Mutating an antibody Fv against Methanobrevibacter molybdopterin adenylyltransferase

Target, molybdopterin adenylyltransferase: MKSKTTIEHQKMSSNDITCGVITLSDSRKSKKVDLSGQYMAEEIEARYTLKSRSLIPDEKEDLINTIETMIDDDIDVILTTGGTGLDSRDITVETVESLFEKKLDGFGEMFRAKSYDEIGAAALLSRATAGIYKKTVIFSMPGSPNAVKTAFNIIIDELPHFVHHVKK

Starting Fv, each chain numbered sequentially: VH: EVQLVQSGAEVKKPGSSVKVSCKASGGTFSNLRISWVRQAPGQGLEWMGVINIKFGFMNYAQKFQGRVTITADESTSTAYMELSSLRSEDTAVYYCARLRRGPKYATLDYWGQGTLVTVSS VL: NFMLTQPHSVSESPGKTVTISCTRSSGSITDDAVQWYQQRPGSAPTTVIYENNKRPSGVPDRFSGSIDSSSNSASLTISGLKTEDEADYYCQSFDIDTFTVVFGGGTKLTVL

Backbone model:
């Protein structure tokens, strides 16, 4: 049994954060075929609380509405996968960046650097971004399972640190 | 603490299917991950797949893709594994086990008693 | 995807120490933590080591686990061997990239 003081320190622990996951895909019809969303959910649940997981089409209005619903539900971190390419249907980066009050430029830079180690110059096409919106940290990354793994290797253990800086 | 109780032994003919049940008690069923593992006579442990009940994810070992279906029924707190197109080499003891995750590991910490499935003509 | 390789069998006398190896074929042994299971004849496996070197409640401290990055392997060490330790032992990792559990082939421990 842990002492009351130990329990109070753990309740004040940065690991008490809540997360939401958004998969953007026109082609994925259900969460059962959404391997990237499944990876995100499993890694979050191993460490933190996953409060909401959504699968939505590549539509700006759907993305904004889902983000706002998650913020209203007091989610600390929103992680999106998909919709970050260069096609006309790829609206994620432009949408979330239009919302950001402050951009975390370092995430995209580190993501592309790590991607370069894995796929070489093809990493130039990789778009990832992060920022702060209404005291919520938002990370957006490409839709492939490999891209999500790369992004999570950068950020997953640091999420409580980001939340504490934003919530002050 | 979780307990897992499996259905009884079965004898099946080649080409048929078997559906083994795994009833859970203790804990919250919807928060469980249930894995299925089999062991042929004199052989090692062979992982078949897992269901994450909370989110409805199933993942199967490549060897069993297309033949195995893992499901869960929250109203009865029971997980199921169905293996189709049975062959004699599917004769084994089939276990269900809870898969518990941490950041860099997953452990099978509570096991059912096992269900012997014999496939013979 | 990676494989875990164990010796087929090991034997040692009561009171002595035995070490069972588990070698990972690709990627680093440090990428995914190793679990160890004991299976007595006719019984379901039970966990004796998880997360490389941690013991579940009720597992005696004569069971220990370790990792060796240079040989890309994990080890289960059982000191003060007792006849009741005679069992099959399996190492296991979880490959999050494919959401799969990977077992070693198993090691039969005989206590002579």
């Amino acid at each position: 049994m842990k002492s009351k003081t130990t329990i109070e320190h753990q309740k004040m622990s940065s690991n008490d954060i809540t997360c939401g996951v958004i998969t953007l895909s026109d082609s994925r019809k259900s969460k059962k075929v959404d391997l990237s969303g499944q990876y995100m959910a499993e890694e979050i649940e191993a460490r933190y609380t996953l409060k909401s997981r959504s699968l939505i089409p590549d539509e700006k209005e759907d993305l904004i509405n889902t983000i706002e619903t998650m913020i209203d539900d007091d989610i600390d971190v929103i992680l999106t996968t998909g919709g970050t390419g260069l096609d006309s249907r790829d609206i994620t980066v432009e949408t979330v960046e239009s919302l950001f009050e402050k951009k975390l430029d370092g995430f995209g830079e580190m993501f592309r650097a790590k991607s370069y180690d894995e796929i070489g110059a093809a990493a130039l096409l990789s778009r990832a971004t992060a920022g702060i919106y209404k005291k919520t940290v938002i990370f957006s990354m490409p839709g492939s399972p490999n891209a999500v793994k790369t992004a999570f290797n950068i950020i997953i253990d640091e999420l409580p640190h980001f939340v504490h800086h934003v919530k002050k | 603490e979780v307990q897992l109780v499996q259905s009884g032994a079965e004898v099946k003919k080649p080409g048929s299917s078997v559906k083994v049940s795994c009833k859970a008690s203790g804990g919250t069923f919807s928060n469980l991950r249930i894995s299925w593992v089999r062991q042929a006579p004199g052989q090692g442990l062979e992982w078949m797949g897992v269901i994450n009940i909370k989110f409805g994810f199933m993942n199967y070992a490549q060897k069993f893709q297309g033949r195995v279906t893992i499901t869960a029924d929250e109203s009865t707190s029971t997980a199921y594994m169905e293996l189709s197109s049975l062959r004699s080499e599917d004769t084994a003891v089939y276990y269900c086990a809870r898969l518990r995750r941490g950041p860099k590991y997953a452990t099978l910490d509570y096991w059912g008693q096992g269900t012997l499935v014999t496939v013979s003509s | 995807n990676f494989m875990l390789t164990q010796p087929h069998s090991v034997s040692e006398s009561p009171g002595k120490t035995v070490t069972i190896s588990c070698t990972r074929s690709s990627g680093s042994i440090t990428d995914d933590a190793v679990q160890w299971y004991q299976q007595r004849p006719g019984s379901a496996p039970t966990t004796v080591i998880y997360e490389n070197n941690k013991r579940p409640s009720g597992v005696p401290d004569r069971f220990s686990g370790s990792i060796d990055s240079s040989s890309n392997s994990a080890s289960l060490t059982i000191s003060g061997l007792k006849t009741e330790d005679e069992a099959d032992y399996y190492c296991q990792s979880f490959d999050i990239d494919t959401f799969t559990v990977v077992f070693g082939g198993g090691t039969k421990l005989t206590v002579l």

All structures and binding effects here are computed predictions, not measurements.

Trial 1. Which way does predicted affinity move with heavy-chain Asn52Glu/Phe55Ile/Arg101Ser/Pro103Asn? In the starting design, the first reference, Asn52 hydrogen-bonds to target Glu42, Phe55 rests against target Glu45 and Leu50, Arg101 pairs with target Glu43, and Pro103 touches target Arg47.

Result: Downward, and no reliable pose emerges. Glu52 might repel target Glu42, but no single mutation can be blamed.

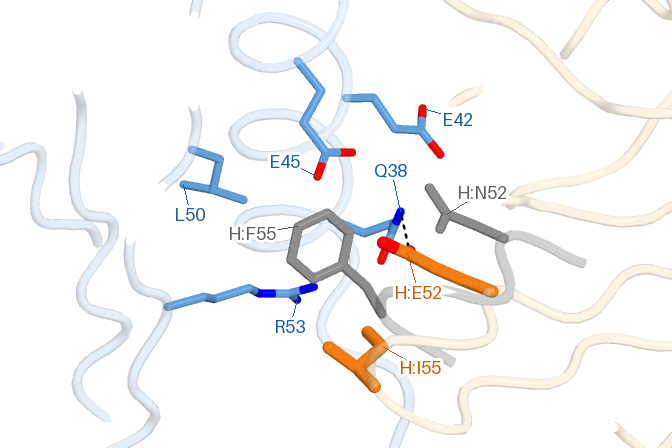
Heavy-chain Asn52Glu/Phe55Ile near target Glu42, Glu45 and Leu50, with old side chains gray, new ones orange and target residues blue. Here and below, any dashes link polar atoms that lie close in one sampled model; the description keeps to bonds found in a majority of the models.

Trial 2. Could heavy-chain Ser30Arg boost binding? Ser30, in CDR-H1, makes no lasting target contact.

Result: No, predicted binding stays about level. Arginine finds no partner either and is not kept.

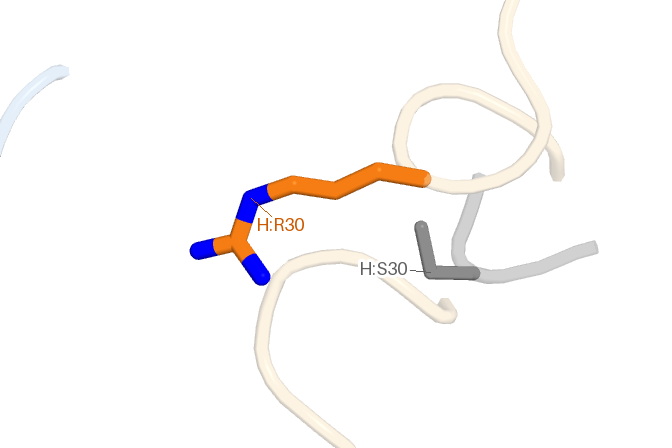
Heavy-chain Ser30Arg, with no target residue near enough to draw.

Trial 3. What does heavy-chain Arg101Pro do to binding? Arg101, in CDR-H3, forms a salt bridge with target Glu43 and touches target Ala46, but lies near the target's positive Arg47.

Result: It greatly strengthens predicted binding, giving a new reference. Proline makes no steady contact, but the pose shifts. Heavy-chain Phe57 reaches target Leu35, heavy-chain Lys104 gains a backbone hydrogen bond to target Glu43, and light-chain Asp32 pairs with target Lys149, while some earlier contacts lapse. Relief of repulsion or a reshaped loop may allow better seating.

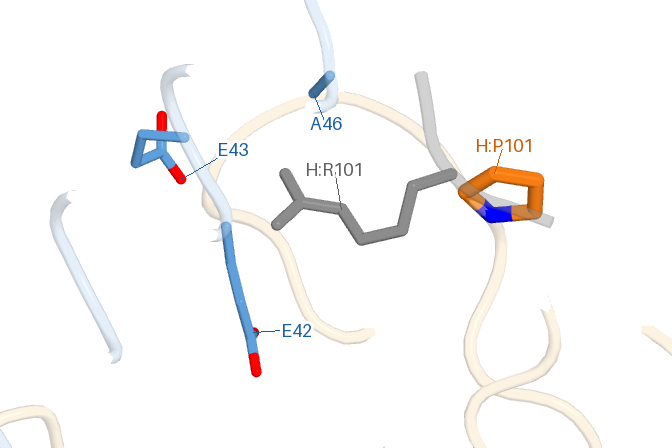
Heavy-chain Arg101Pro near target Glu42, Glu43 and Ala46.

Trial 4. Which way does affinity move with light-chain Phe99Tyr? Phe99, in CDR-L3, nestles against target Leu35, Gln38, Tyr39 and Glu42.

Result: Downward, in the prediction. Tyrosine hydrogen-bonds to target Glu42 but leaves Gln38 and Tyr39, and heavy-chain Lys104 loses its backbone bond. Accommodating the hydroxyl probably costs more packing than it repays.

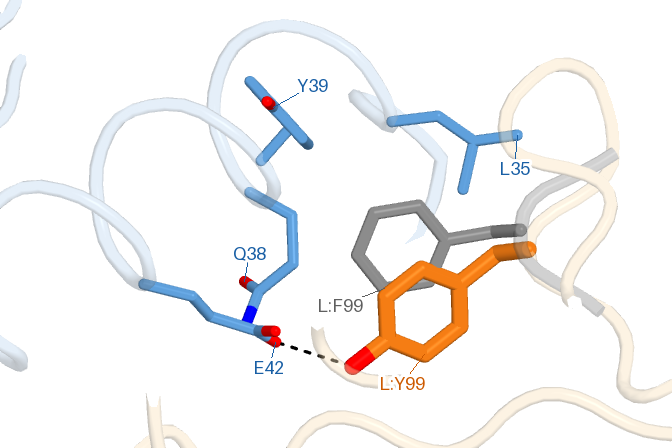
Light-chain Phe99Tyr near target Leu35, Gln38, Tyr39 and Glu42.

Trial 5. Could light-chain Asp31Ser boost binding? Asp31, in CDR-L1, sits near target Glu118, which is also negative.

Result: Yes, predicted binding improves, and this becomes the reference. Ser31 makes a backbone hydrogen bond to target Lys149. That bond and reduced repulsion apparently outweigh the contacts lost, heavy-chain Lys104 with target Glu43 and light-chain Phe99 with target Glu42.

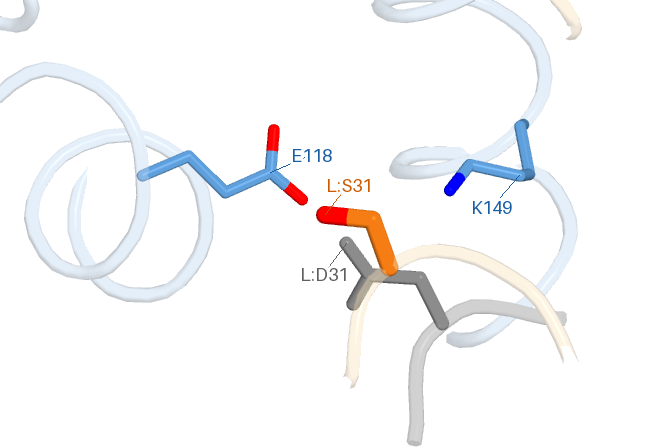
Light-chain Asp31Ser near target Glu118 and Lys149.

Trial 6. What does heavy-chain Ser30Arg/Arg100Leu/Gly102Leu/Lys104Gly do to binding? Ser30 and Arg100 lack stable contacts, Gly102 grazes target Glu43, and Lys104 lies near the like charge of target Arg47.

Result: Nothing notable; predicted binding holds steady and the reference stands. Leu102 meets target Ala46 and Gly104 brushes target Glu43, while heavy-chain Phe55 leaves target Leu50. Gains and losses may cancel.

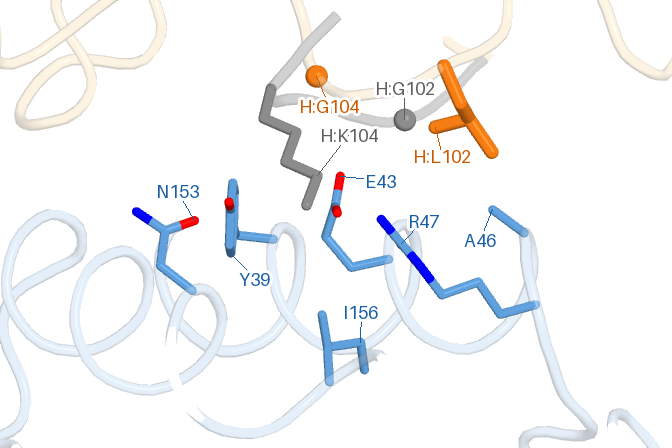
Heavy-chain Gly102Leu/Lys104Gly near target Glu43, Ala46 and Arg47.

Trial 7. Which way does affinity move with heavy-chain Gly56Glu? Gly56, in CDR-H2, has no regular target partner.

Result: Predicted affinity stays about where it was. Glutamate also engages nothing and is dropped.

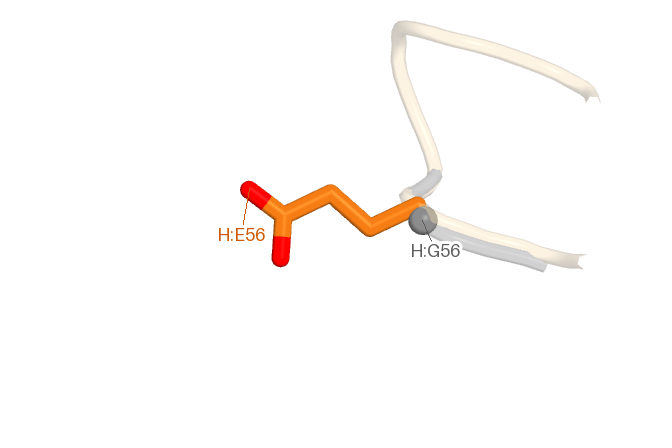
Heavy-chain Gly56Glu, with no target residue near enough to draw.

Trial 8. Could heavy-chain Phe57Ser boost binding? Phe57, in CDR-H2, lies against target Leu35 and Gln38.

Result: No, predicted binding falls sharply, with no dependable pose. Small, polar serine probably cannot replace the ring's packing against the target helix.

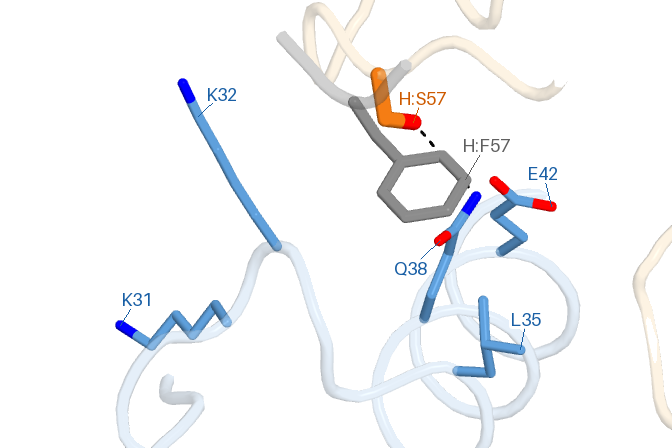
Heavy-chain Phe57Ser near target Leu35 and Gln38.

Trial 9. What does light-chain Ile96His do to binding? Ile96, in CDR-L3, fits among target Tyr39, Pro145, Asn146 and Lys149.

Result: It severely weakens predicted binding and leaves the pose uncertain. A flat, polar ring likely fits this niche less well than a branched hydrocarbon.

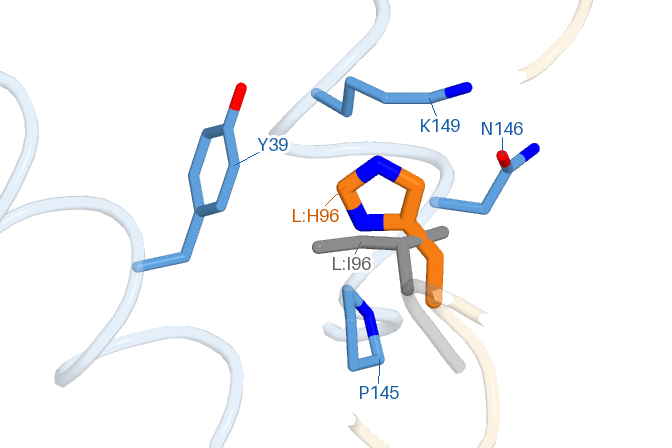
Light-chain Ile96His, laid onto the earlier pose, near target Tyr39, Pro145, Asn146 and Lys149.

Trial 10. Which way does affinity move with heavy-chain Phe55Lys? Phe55, in CDR-H2, covers target Ala41, Glu42, Glu45 and Leu50.

Result: Steeply downward in the prediction, without a trustworthy pose. Despite its glutamates, this patch seems to prefer a broad nonpolar face to another positive charge.

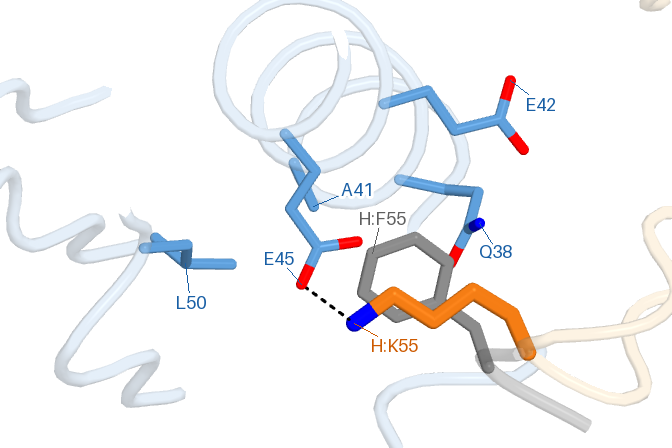
Heavy-chain Phe55Lys near target Ala41, Glu42, Glu45 and Leu50.

Trial 11. Could heavy-chain Ser30Arg/Met58Glu/Arg100Leu/Pro101Arg boost binding? None of the outgoing residues touches the target consistently.

Result: Yes, predicted binding improves, and all four enter the reference. The restored Arg101 lies against target Tyr39 and forms salt bridges with target Glu42 and Glu43. Glu58 skims target Lys32, while Arg30 and Leu100 have no steady partners. Arginine may now suit position 101 because it reaches both acids without crowding target Arg47, though its contribution is not isolated.

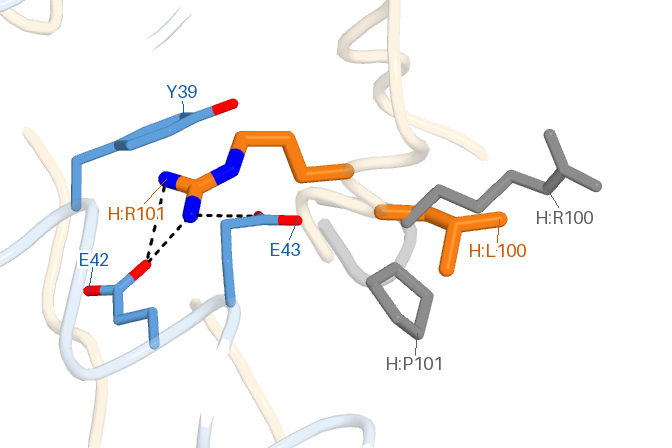
Heavy-chain Arg100Leu/Pro101Arg near target Tyr39, Glu42 and Glu43, the old binder laid onto the new pose.

Trial 12. What does heavy-chain Pro103Gly with light-chain Asp32Asn/Asn52Asp/Ile96Met do to binding? Pro103 only grazes the target, Asp32 pairs with target Lys149, Asn52 has no partner, and Ile96 occupies its niche beside target Pro145.

Result: It weakens predicted binding, and the pose changes. Gly103 makes a backbone hydrogen bond to target Glu42, Met96 lies on target Tyr39, Glu42 and Glu43, and Asn32 and Asp52 hold nothing. Losing contacts around target Lys149 is a plausible cause.

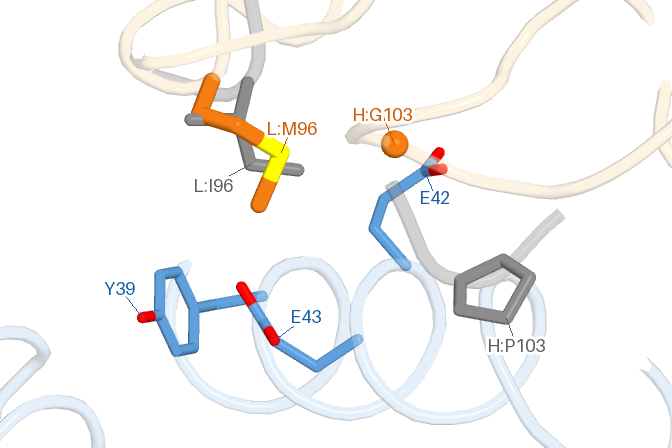
Light-chain Ile96Met and heavy-chain Pro103Gly near target Tyr39, Glu42 and Glu43, the old binder laid onto the new pose.

Trial 13. Which way does affinity move with heavy-chain Ala106Lys? Ala106, in CDR-H3, makes no sustained target contact.

Result: Predicted affinity drops sharply. Lysine just reaches target Tyr39, and light-chain Asp97 loses its hydrogen bond to the backbone of target Asn146. Other contacts appear, including a salt bridge from heavy-chain Glu58 to target Lys32. The contacts do not explain so large a loss.

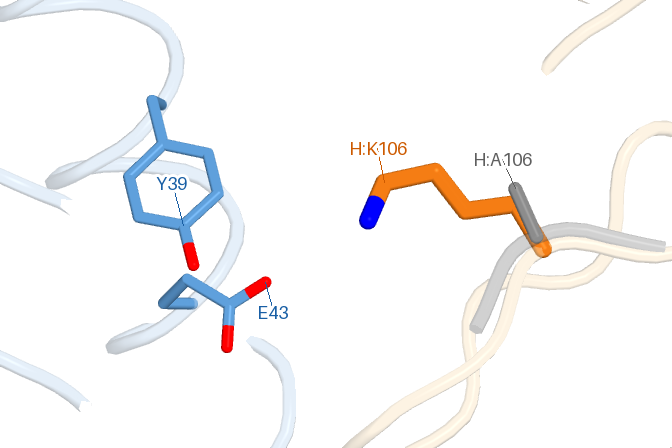
Heavy-chain Ala106Lys near target Tyr39 and Glu43, the old binder laid onto the new pose.

Trial 14. Could heavy-chain Phe57Asp boost binding? Phe57 still rests on target Leu35 and Gln38.

Result: No, predicted binding declines. In a different pose, aspartate touches target Gln38 and pairs with target Arg53 but misses Leu35. As with serine, lost nonpolar packing is the likely cost.

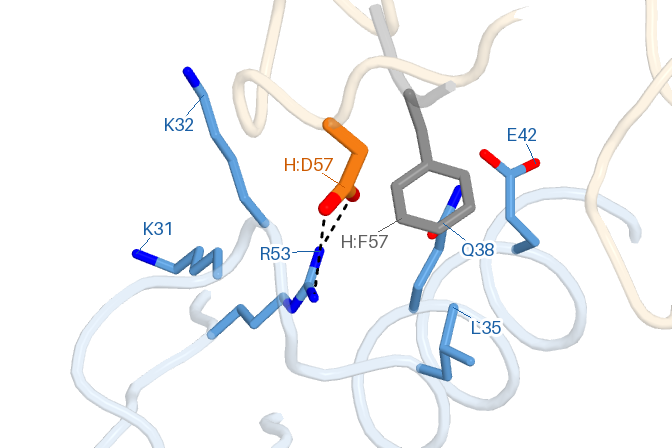
Heavy-chain Phe57Asp near target Leu35, Gln38 and Arg53.

Trial 15. What does heavy-chain Gly56Glu do to binding in the current reference? Gly56 now brushes target Lys32.

Result: Nothing notable; predicted binding holds steady, and glycine stays. Glutamate also only grazes that lysine, forming no salt bridge despite the opposite charge.

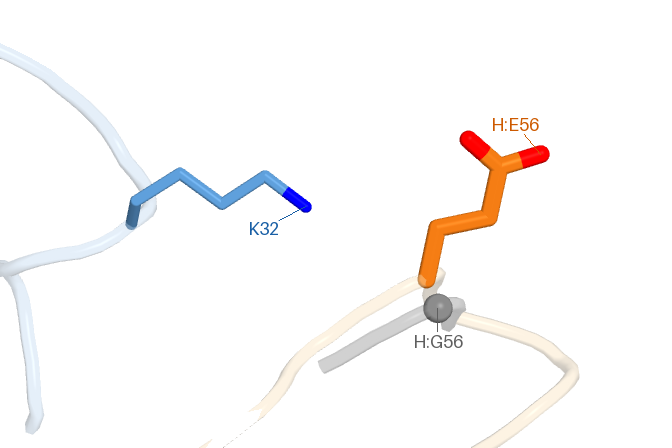
Heavy-chain Gly56Glu near target Lys32.

Trial 16. Which way does affinity move with heavy-chain Gly102Leu? Gly102, in CDR-H3, currently lacks a stable contact.

Result: Predicted affinity essentially stays put, as does the reference. Light-chain Phe99 picks up target Gln38, but leucine itself finds nothing to pack against.

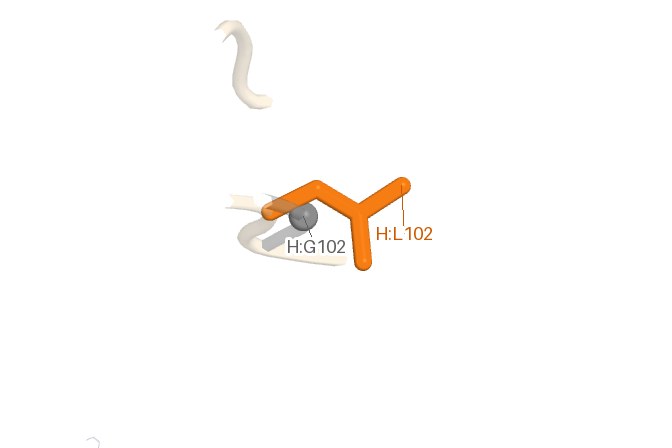
Heavy-chain Gly102Leu, with no target residue near enough to draw.

Trial 17. Could heavy-chain Arg33Lys/Phe55Trp/Arg101Tyr with light-chain Ile96Gln boost binding? Arg33 pairs with target Glu42, and Arg101 with target Glu42 and Glu43. Phe55 covers target Gln38, Ala41, Glu42 and Glu45, and Ile96 fills its niche.

Result: No, predicted binding is much weaker, and the pose shifts. Lys33 keeps the salt bridge, Trp55 hydrogen-bonds to target Glu45 and Tyr101 to target Glu43, and Gln96 retains only target Tyr39. The light chain's bonds to target Asn146 and Lys149 vanish. That and the lost Arg101 salt bridges probably matter, though the mutations cannot be judged separately.

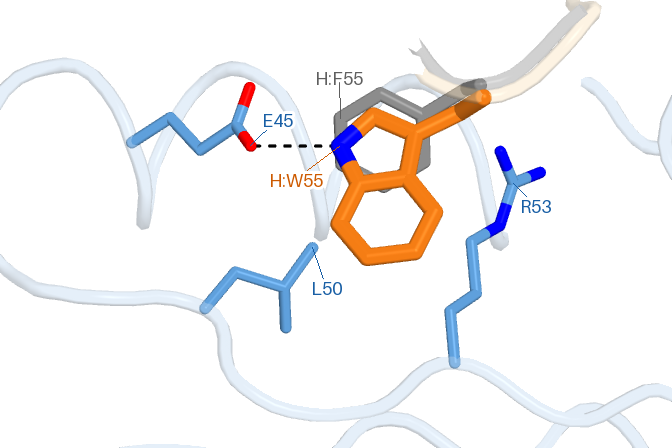
Heavy-chain Phe55Trp near target Glu45, Leu50 and Arg53, the old binder laid onto the new pose.

The best design comes from trial 11 and carries heavy-chain Ser30Arg/Met58Glu/Arg100Leu and light-chain Asp31Ser, with heavy-chain position 101 back at arginine. Its interface is confidently modelled, and its predicted binding far exceeds that of the start.

Final sequence: VH: EVQLVQSGAEVKKPGSSVKVSCKASGGTFRNLRISWVRQAPGQGLEWMGVINIKFGFENYAQKFQGRVTITADESTSTAYMELSSLRSEDTAVYYCARLLRGPKYATLDYWGQGTLVTVSS VL: NFMLTQPHSVSESPGKTVTISCTRSSGSITSDAVQWYQQRPGSAPTTVIYENNKRPSGVPDRFSGSIDSSSNSASLTISGLKTEDEADYYCQSFDIDTFTVVFGGGTKLTVL

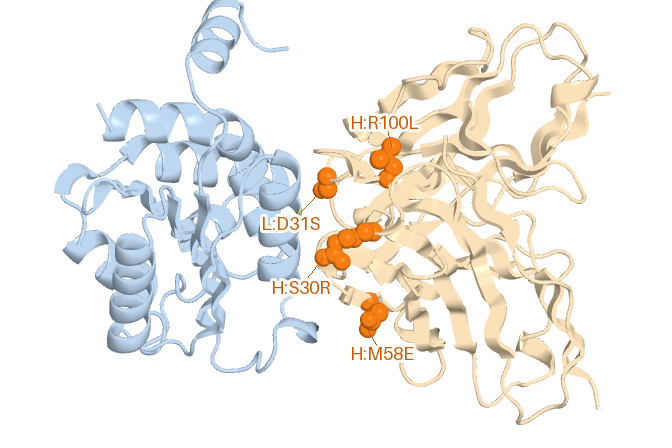
The final complex, with the target pale blue, the binder pale orange and side chains that differ from the start as orange spheres.

The predictions favor nonpolar packing flanked by matched charges. Phenylalanines at heavy-chain 55 and 57 and light-chain 99 cover the target's helical face from Leu35 to Glu45, and branched light-chain Ile96 fits between target Tyr39 and Pro145. Positive heavy-chain Arg33, Lys54 and Arg101 engage the target's acidic cluster of Glu42, Glu43 and Glu45, aided by a hydrogen bond from heavy-chain Asn52. On the light chain, neutral Ser31 and acidic Asp32 hold target Lys149, while Asp97 bonds to the backbone of target Asn146.

The predictions disfavor polar or charged replacements at the packing positions, lysine at heavy-chain 106 and, apparently, like charges near target Glu118 or Arg47. Single mutations at heavy-chain 30, 56 and 102, where the new side chains find no firm partner, bring no notable predicted gain.